The starting design is a 67-residue minibinder that lays one strand and one helix against a disease resistance R13L4/SHOC-2-like LRR domain-containing protein from cotton (Gossypium). Every structure and binding outcome here is computed, and nothing is measured.

Target sequence: MNLRGTIPSQLGKLSFLLSLDLSSNNFYGHLPTELGQLHRLRIIQLSYNGLNGEIPTWLGNLHRVQRLEMKNNNFTGTIHQTLVNMSNLEILNLEFNQLSVQAPSSIVNISSLKAIDPIK

Starting binder: MIKREKESNLPSIILIIDKGEEGKEETEVLEADLSKPDGYDYTKSFMDLIDYAYDKRKKKIEEYKRR

Binder Ser12, Ile14, Ile16 and Asp18 pair backbone to backbone with the target between Phe16 and Ser23. On the helix, binder Phe46, Ile50 and Tyr54 cover a greasy patch around target Pro8, Leu11, Leu14, Leu22 and Phe27. Binder Asp18, Glu25, Asp41 and Asp51 form salt bridges to target Arg40, Arg42, Arg4 and Lys13, respectively. Each trial mutates the best binder so far, which I call the parent.

Predicted affinity for the Asn9Thr + Phe46Tyr variant goes down. Loop position 9 only grazes target Ser24 either way. Binder Tyr46 keeps target Pro8 and Phe27 and reaches Leu3, but gives up Leu11 and Leu22. A hydroxyl may be unwelcome among those leucines, though the mutations aren't tested separately.

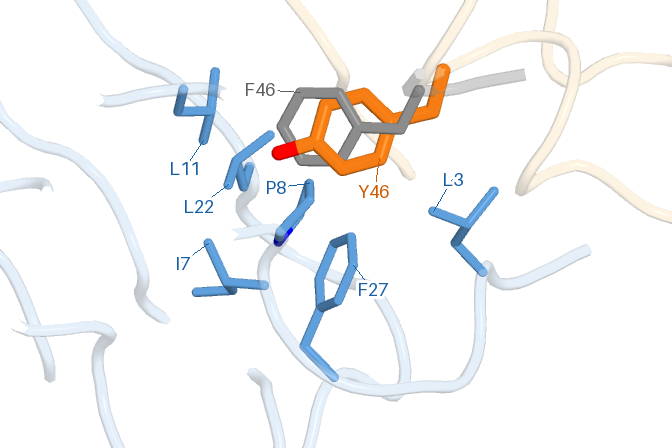
Phe46Tyr near target Pro8, Leu11, Leu22 and Phe27, with the old side chain gray, the new one orange and target residues blue. Throughout, dashed lines are the polar contacts of just the one model drawn; a bond that most other predictions lack is treated as absent in the text.

With Ile13Pro + Tyr54Trp, modelled binding comes out far weaker than for the parent. Binder Ile13 normally rests on target Leu22, and binder Tyr54 on target Lys13 and Leu14, but this variant can't be placed reliably. Proline lacks a backbone NH and could distort the pairing strand, and the bulkier tryptophan may add to the trouble.

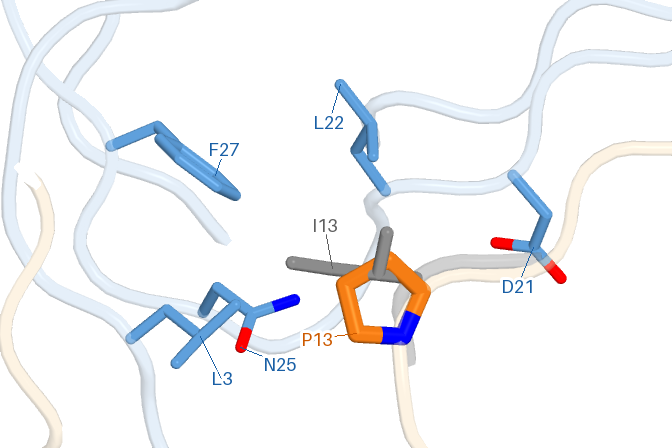
Ile13Pro beside target Asp21, Leu22 and Phe27.

Tyr42Glu is predicted to be beneficial. The tyrosine has no stable partner, whereas the glutamate forms a salt bridge with target Arg4. Binder Thr43 also gains a hydrogen bond to the backbone of target Thr6, although binder Ser12 loses its pairing with target Ser23. Putting an acid near an arginine plausibly explains the gain, and this becomes the parent.

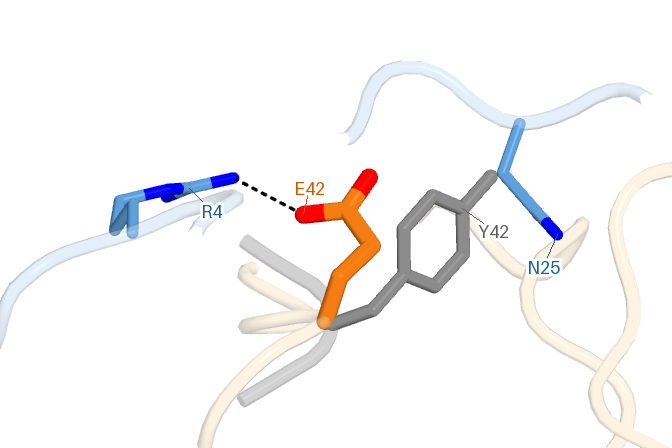
Tyr42Glu with target Arg4 and Asn25.

If Ile13Leu + Tyr54Phe is introduced, binding is expected to weaken. Binder Phe54 retains target Lys13 and Leu14 and adds Phe16, while binder Leu13 leaves target Leu22 and Phe27 for Leu3. That shift makes position 13 my suspect, but losing the tyrosine hydroxyl could matter too.

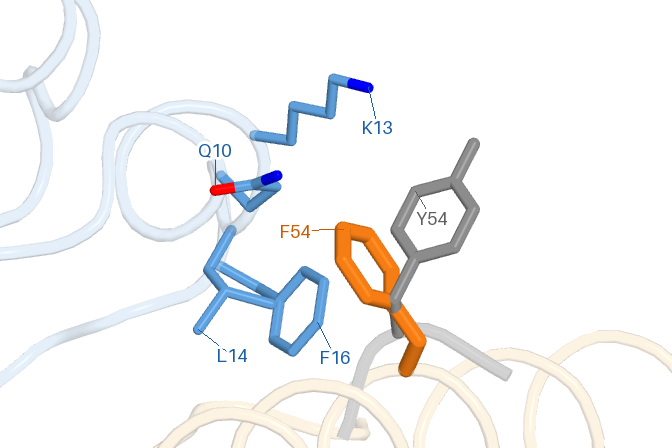
Tyr54Phe next to target Lys13, Leu14 and Phe16.

Computed affinity drops for Asp41Gly + Met47Asp. Glycine loses the contact with target Arg4, and aspartate only skims target Pro8 and Gln10, where methionine lay snugly. The hydrogen bond from binder Thr43 goes too. A short, charged side chain is probably a poor cover for proline, and glycine may loosen the loop.

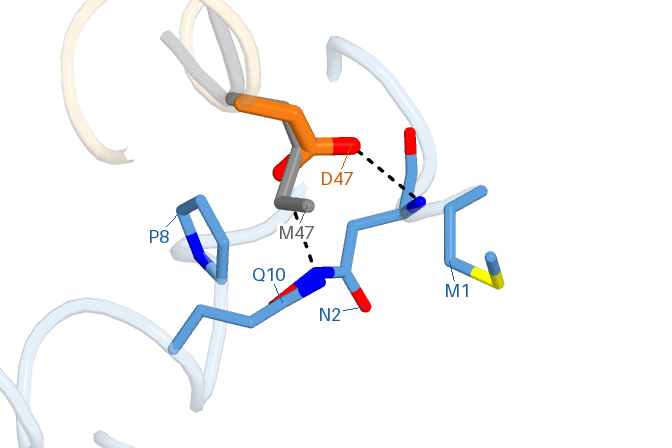
Met47Asp with target Pro8 and Gln10.

With Ile16His + Ile50Leu, predicted binding is much weaker than the parent's, and there is no trustworthy pose to inspect. In the parent, binder Ile16 pairs with target Leu18 and Ser19, while binder Ile50 nestles among target Pro8, Gln10, Leu11 and Leu14. Disturbing strand and helix together may be too much.

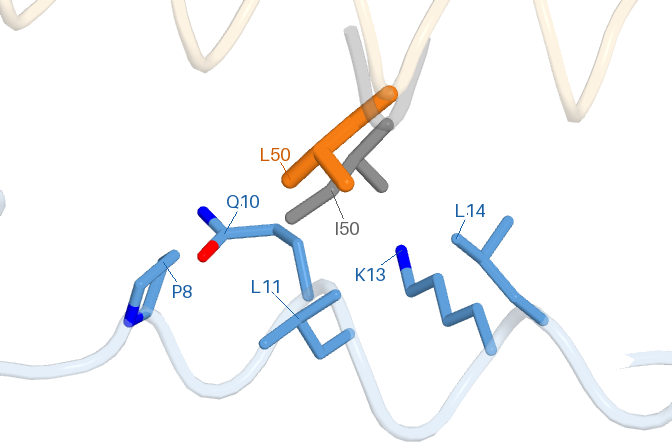
Ile50Leu among target Pro8, Gln10, Leu11 and Leu14.

Asp41Thr + Tyr52Lys helps binding in the prediction. Binder Thr41 makes lighter contact with target Arg4 than the aspartate does, and position 52 stays off the target. The gains appear elsewhere, with binder Thr43 settling on target Pro8 and binder Tyr54 on target Phe16. The helix may be seated better, though neither mutation can take sole credit. Both carry forward.

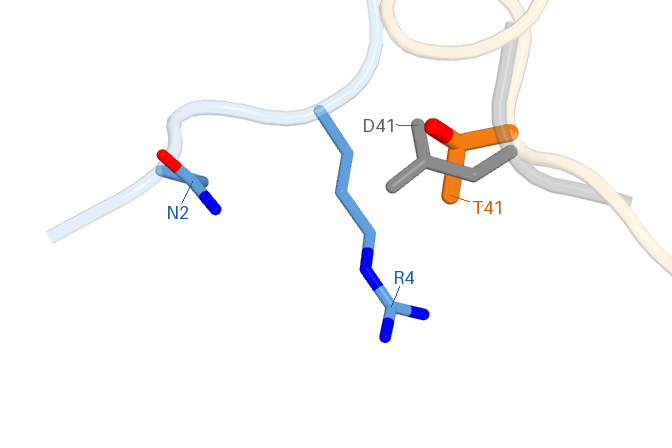
Asp41Thr near target Asn2 and Arg4.

Introduce Thr41Asp + Leu49Phe, and binding is expected to weaken sharply. Neither new residue holds on to the target. Binder Glu25, Glu42 and Thr43 lose contacts with target Leu18, Phe27 and Thr6, respectively. Restoring the aspartate may undo the previous gain, and the larger residue at 49 could shift the helix from within the binder.

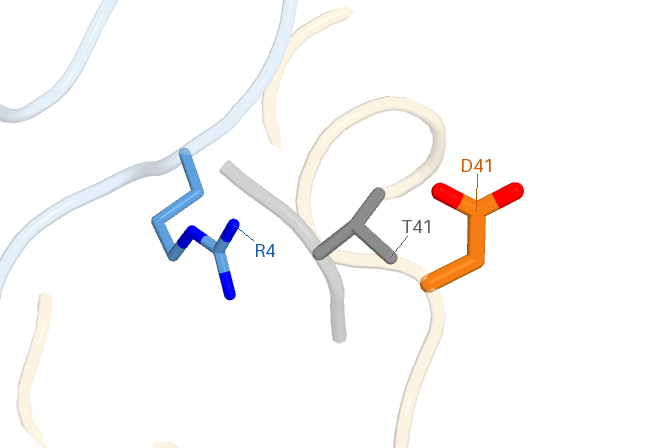
Thr41Asp beside target Arg4.

Predicted affinity for Ile17Phe + Thr43Tyr falls steeply. Binder Phe17 touches more than the isoleucine does, adding target Leu14 and Leu17 to Phe16. Binder Tyr43 keeps the hydrogen bond to target Thr6 but loses the one to Gly5, along with the Pro8 contact. Either ring could be crowding a close fit, so extra contacts are no guarantee of improvement.

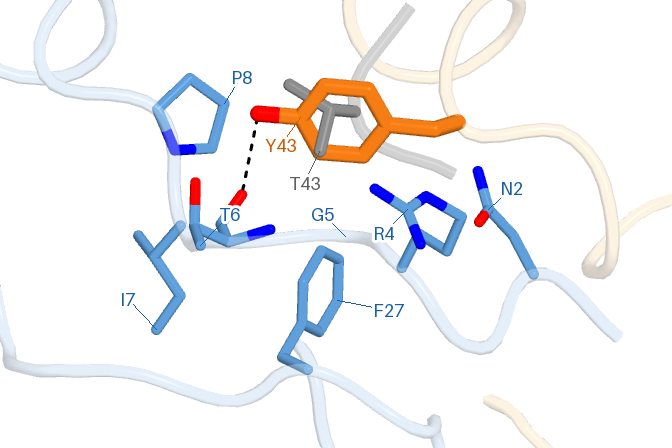
Thr43Tyr alongside target Gly5, Thr6 and Pro8.

With Arg4Lys in the binder, computed binding comes out weaker. Neither side chain engages the target consistently, yet the contacts of binder Thr43 with target Pro8 and binder Tyr54 with target Phe16 disappear, while backbone hydrogen bonds form to target Ser23 and Ser24. The contacts at the mutated site don't explain this one.

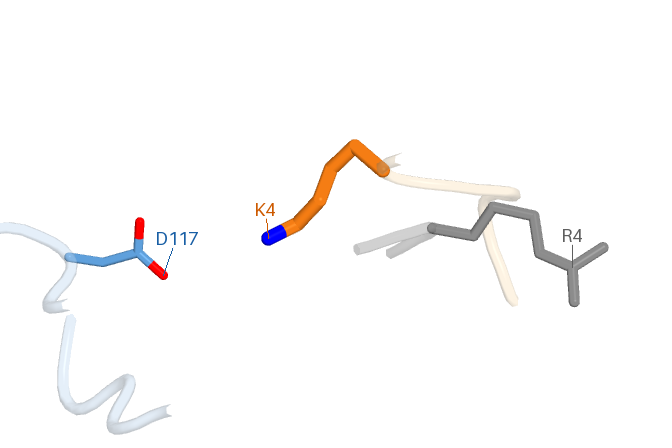
The binder's Arg4Lys with target Asp117.

Ile16Thr + Glu42Tyr is predicted to be harmful. Binder Thr16 preserves the strand pairing and the contact with target Ser19. Position 42 moves from target Phe27 to Arg4, and neighbouring binder Thr43 lets go of target Thr6 and Pro8. This fits the earlier preference for glutamate over tyrosine, although a cost at position 16 can't be excluded.

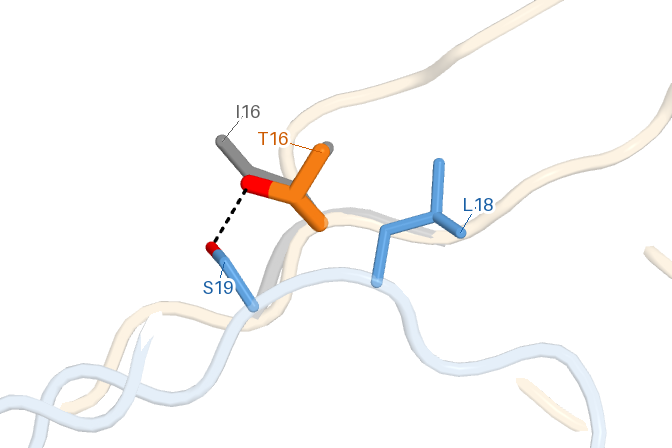
Ile16Thr against target Leu18 and Ser19.

If Lys19Ile goes in, binding is expected to improve. This loop position has no lasting target contact before or after, but binder Glu42 gains a hydrogen bond to target Asn26, and binder Phe46 reaches target Leu20. The effect looks indirect, perhaps because a beta-branched residue steadies the end of the strand. Ile19 joins the parent.

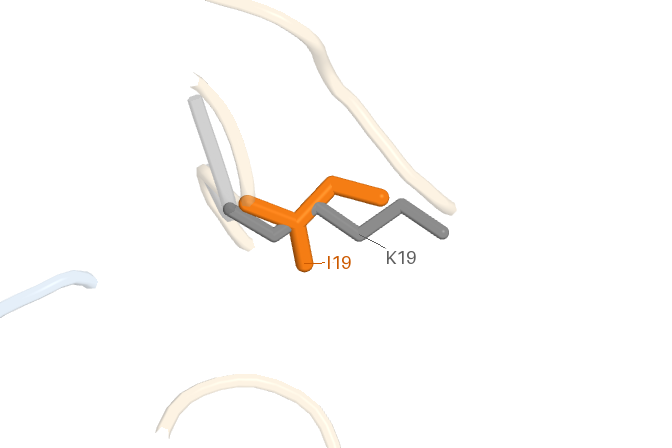
Lys19Ile, with no target residue near enough to be drawn.

Modelled affinity for the Ile13Phe variant goes down. The ring keeps isoleucine's partners, target Leu22 and Phe27, and adds Asn25, so lost contacts aren't the explanation. Given the leucine and proline variants too, I infer that this site prefers isoleucine's compact, strand-friendly shape.

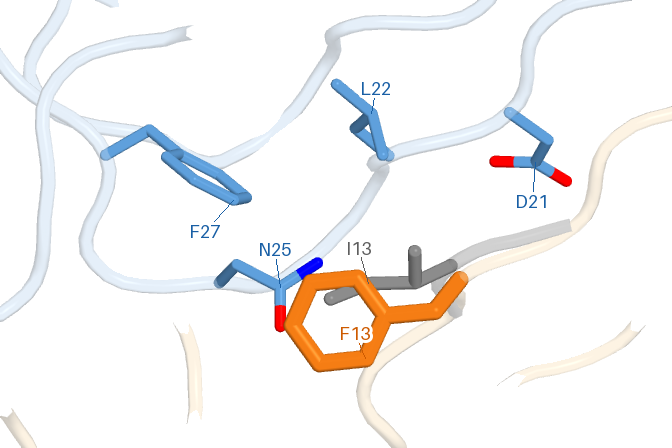
Ile13Phe with target Leu22, Asn25 and Phe27.

With Phe46His, predicted binding ends up far below the parent's, and no dependable pose emerges. The phenylalanine sits among target Pro8, Leu11, Leu20, Leu22 and Phe27. Histidine is smaller and more polar, and burying its nitrogens there is probably costly. Since this is a lone mutation, it is good evidence that position 46 is an anchor.

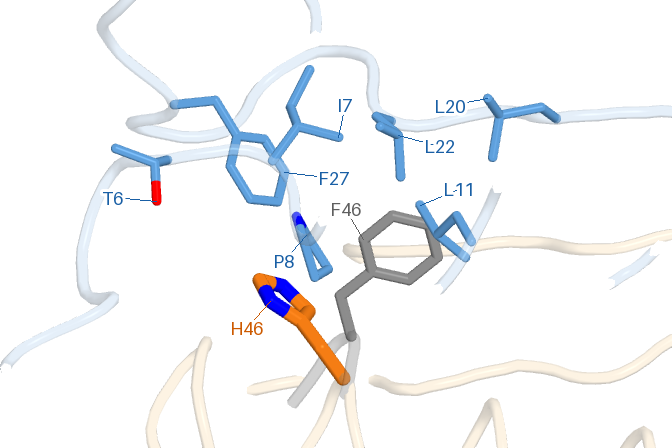
Phe46His amid target Pro8, Leu11, Leu20, Leu22 and Phe27.

Ile50Tyr + Asp51Gln hurts computed binding. Binder Tyr50 keeps target Gln10 and Leu14 but loses Leu11, and the neutral glutamine gives up the salt bridge to target Lys13. Binder Tyr54 also comes away from target Lys13 and Leu14. Poorer packing and the missing charge could both contribute.

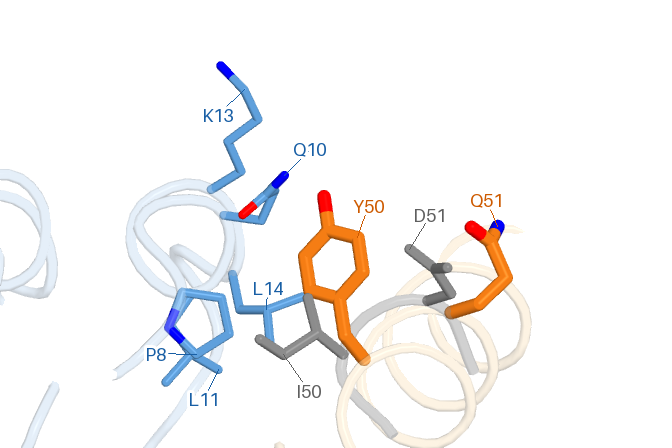
Ile50Tyr + Asp51Gln facing target Gln10, Leu11, Lys13 and Leu14.

Put in Asn9Asp + Tyr40Lys, and binding is predicted to strengthen. Position 9 drops its faint contact with target Ser24, while binder Lys40 brushes target Asn2 and Leu3, which the tyrosine doesn't engage. The larger change is at binder Glu42, which trades its earlier bond to target Asn26 for hydrogen bonds to the backbone of target Asn26 and Phe27, and pairs its own backbone with target Leu3. That rearrangement may explain the gain, whichever mutation causes it. Both are kept.

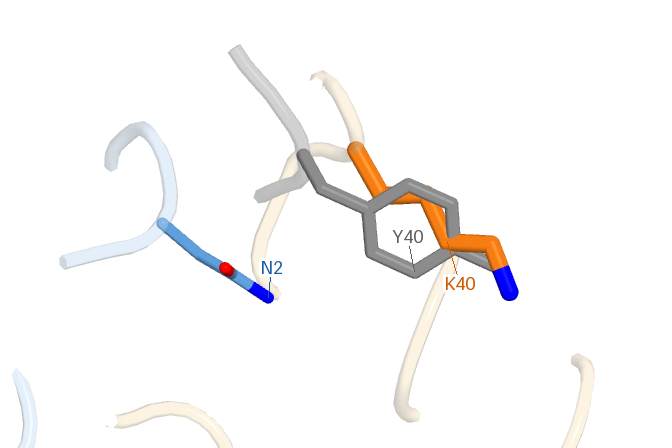
Tyr40Lys near target Asn2.

Predicted affinity for Glu25Val + Ser45Asn stays about the same. Valine loses the salt bridge to target Arg42 and the contact with target Leu18, while position 45 remains off the interface. That salt bridge seems dispensable, or is offset by new contacts such as one between binder Glu5 and target Arg67. The parent stays.

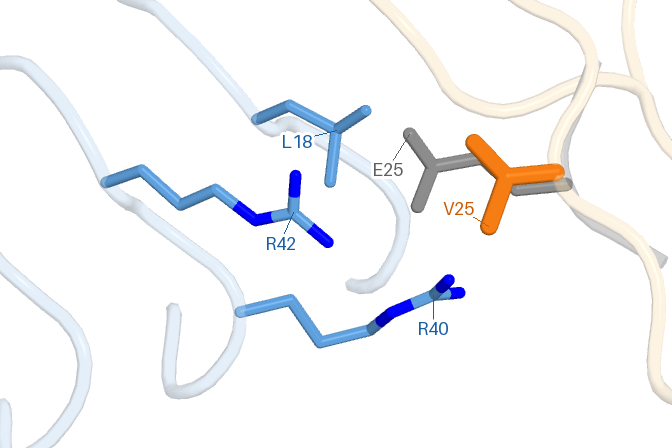
Glu25Val with target Leu18, Arg40 and Arg42.

The best design overall carries Asn9Asp + Lys19Ile + Tyr40Lys + Asp41Thr + Tyr42Glu + Tyr52Lys. It has a confidently modelled interface and is predicted to bind far better than the start.

Final binder: MIKREKESDLPSIILIIDIGEEGKEETEVLEADLSKPDGKTETKSFMDLIDKAYDKRKKKIEEYKRR

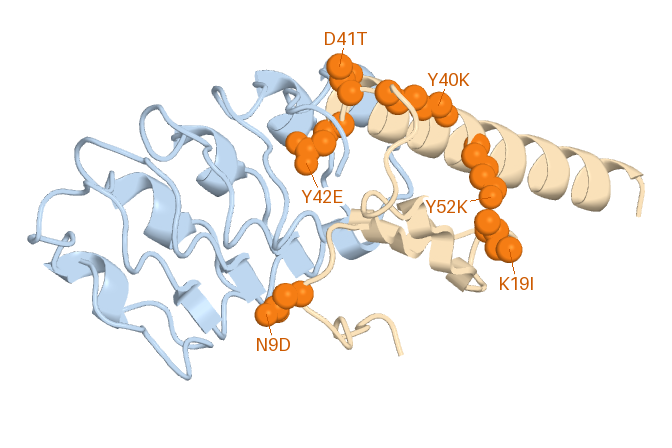
The whole final complex, with the target pale blue, the binder pale orange and side chains that differ from the start as orange spheres.

For this target, the predictions favor keeping the hydrophobic core and tuning its surroundings. Binder positions 13 to 18 should stay a regular strand, with isoleucine at 13, 16 and 17, and Asp18 facing target Arg40. The helix wants a nonpolar ring, Phe46, supported by Met47, Ile50 and Tyr54, with Asp51 opposite target Lys13. Of these, only Ile13 and Phe46 are tested alone, and Asp18 is never varied.

At the start of the helix, the models favor Glu42 and a small Thr43, both hydrogen bonding to target backbone. Positions with little direct contact, such as 19, are also worth exploring. Avoid polar groups at 46, a short acid at 47, proline in the strand, and bulky rings at 13, 17, 43, 49 or 50, remembering that most of those warnings come from paired mutations.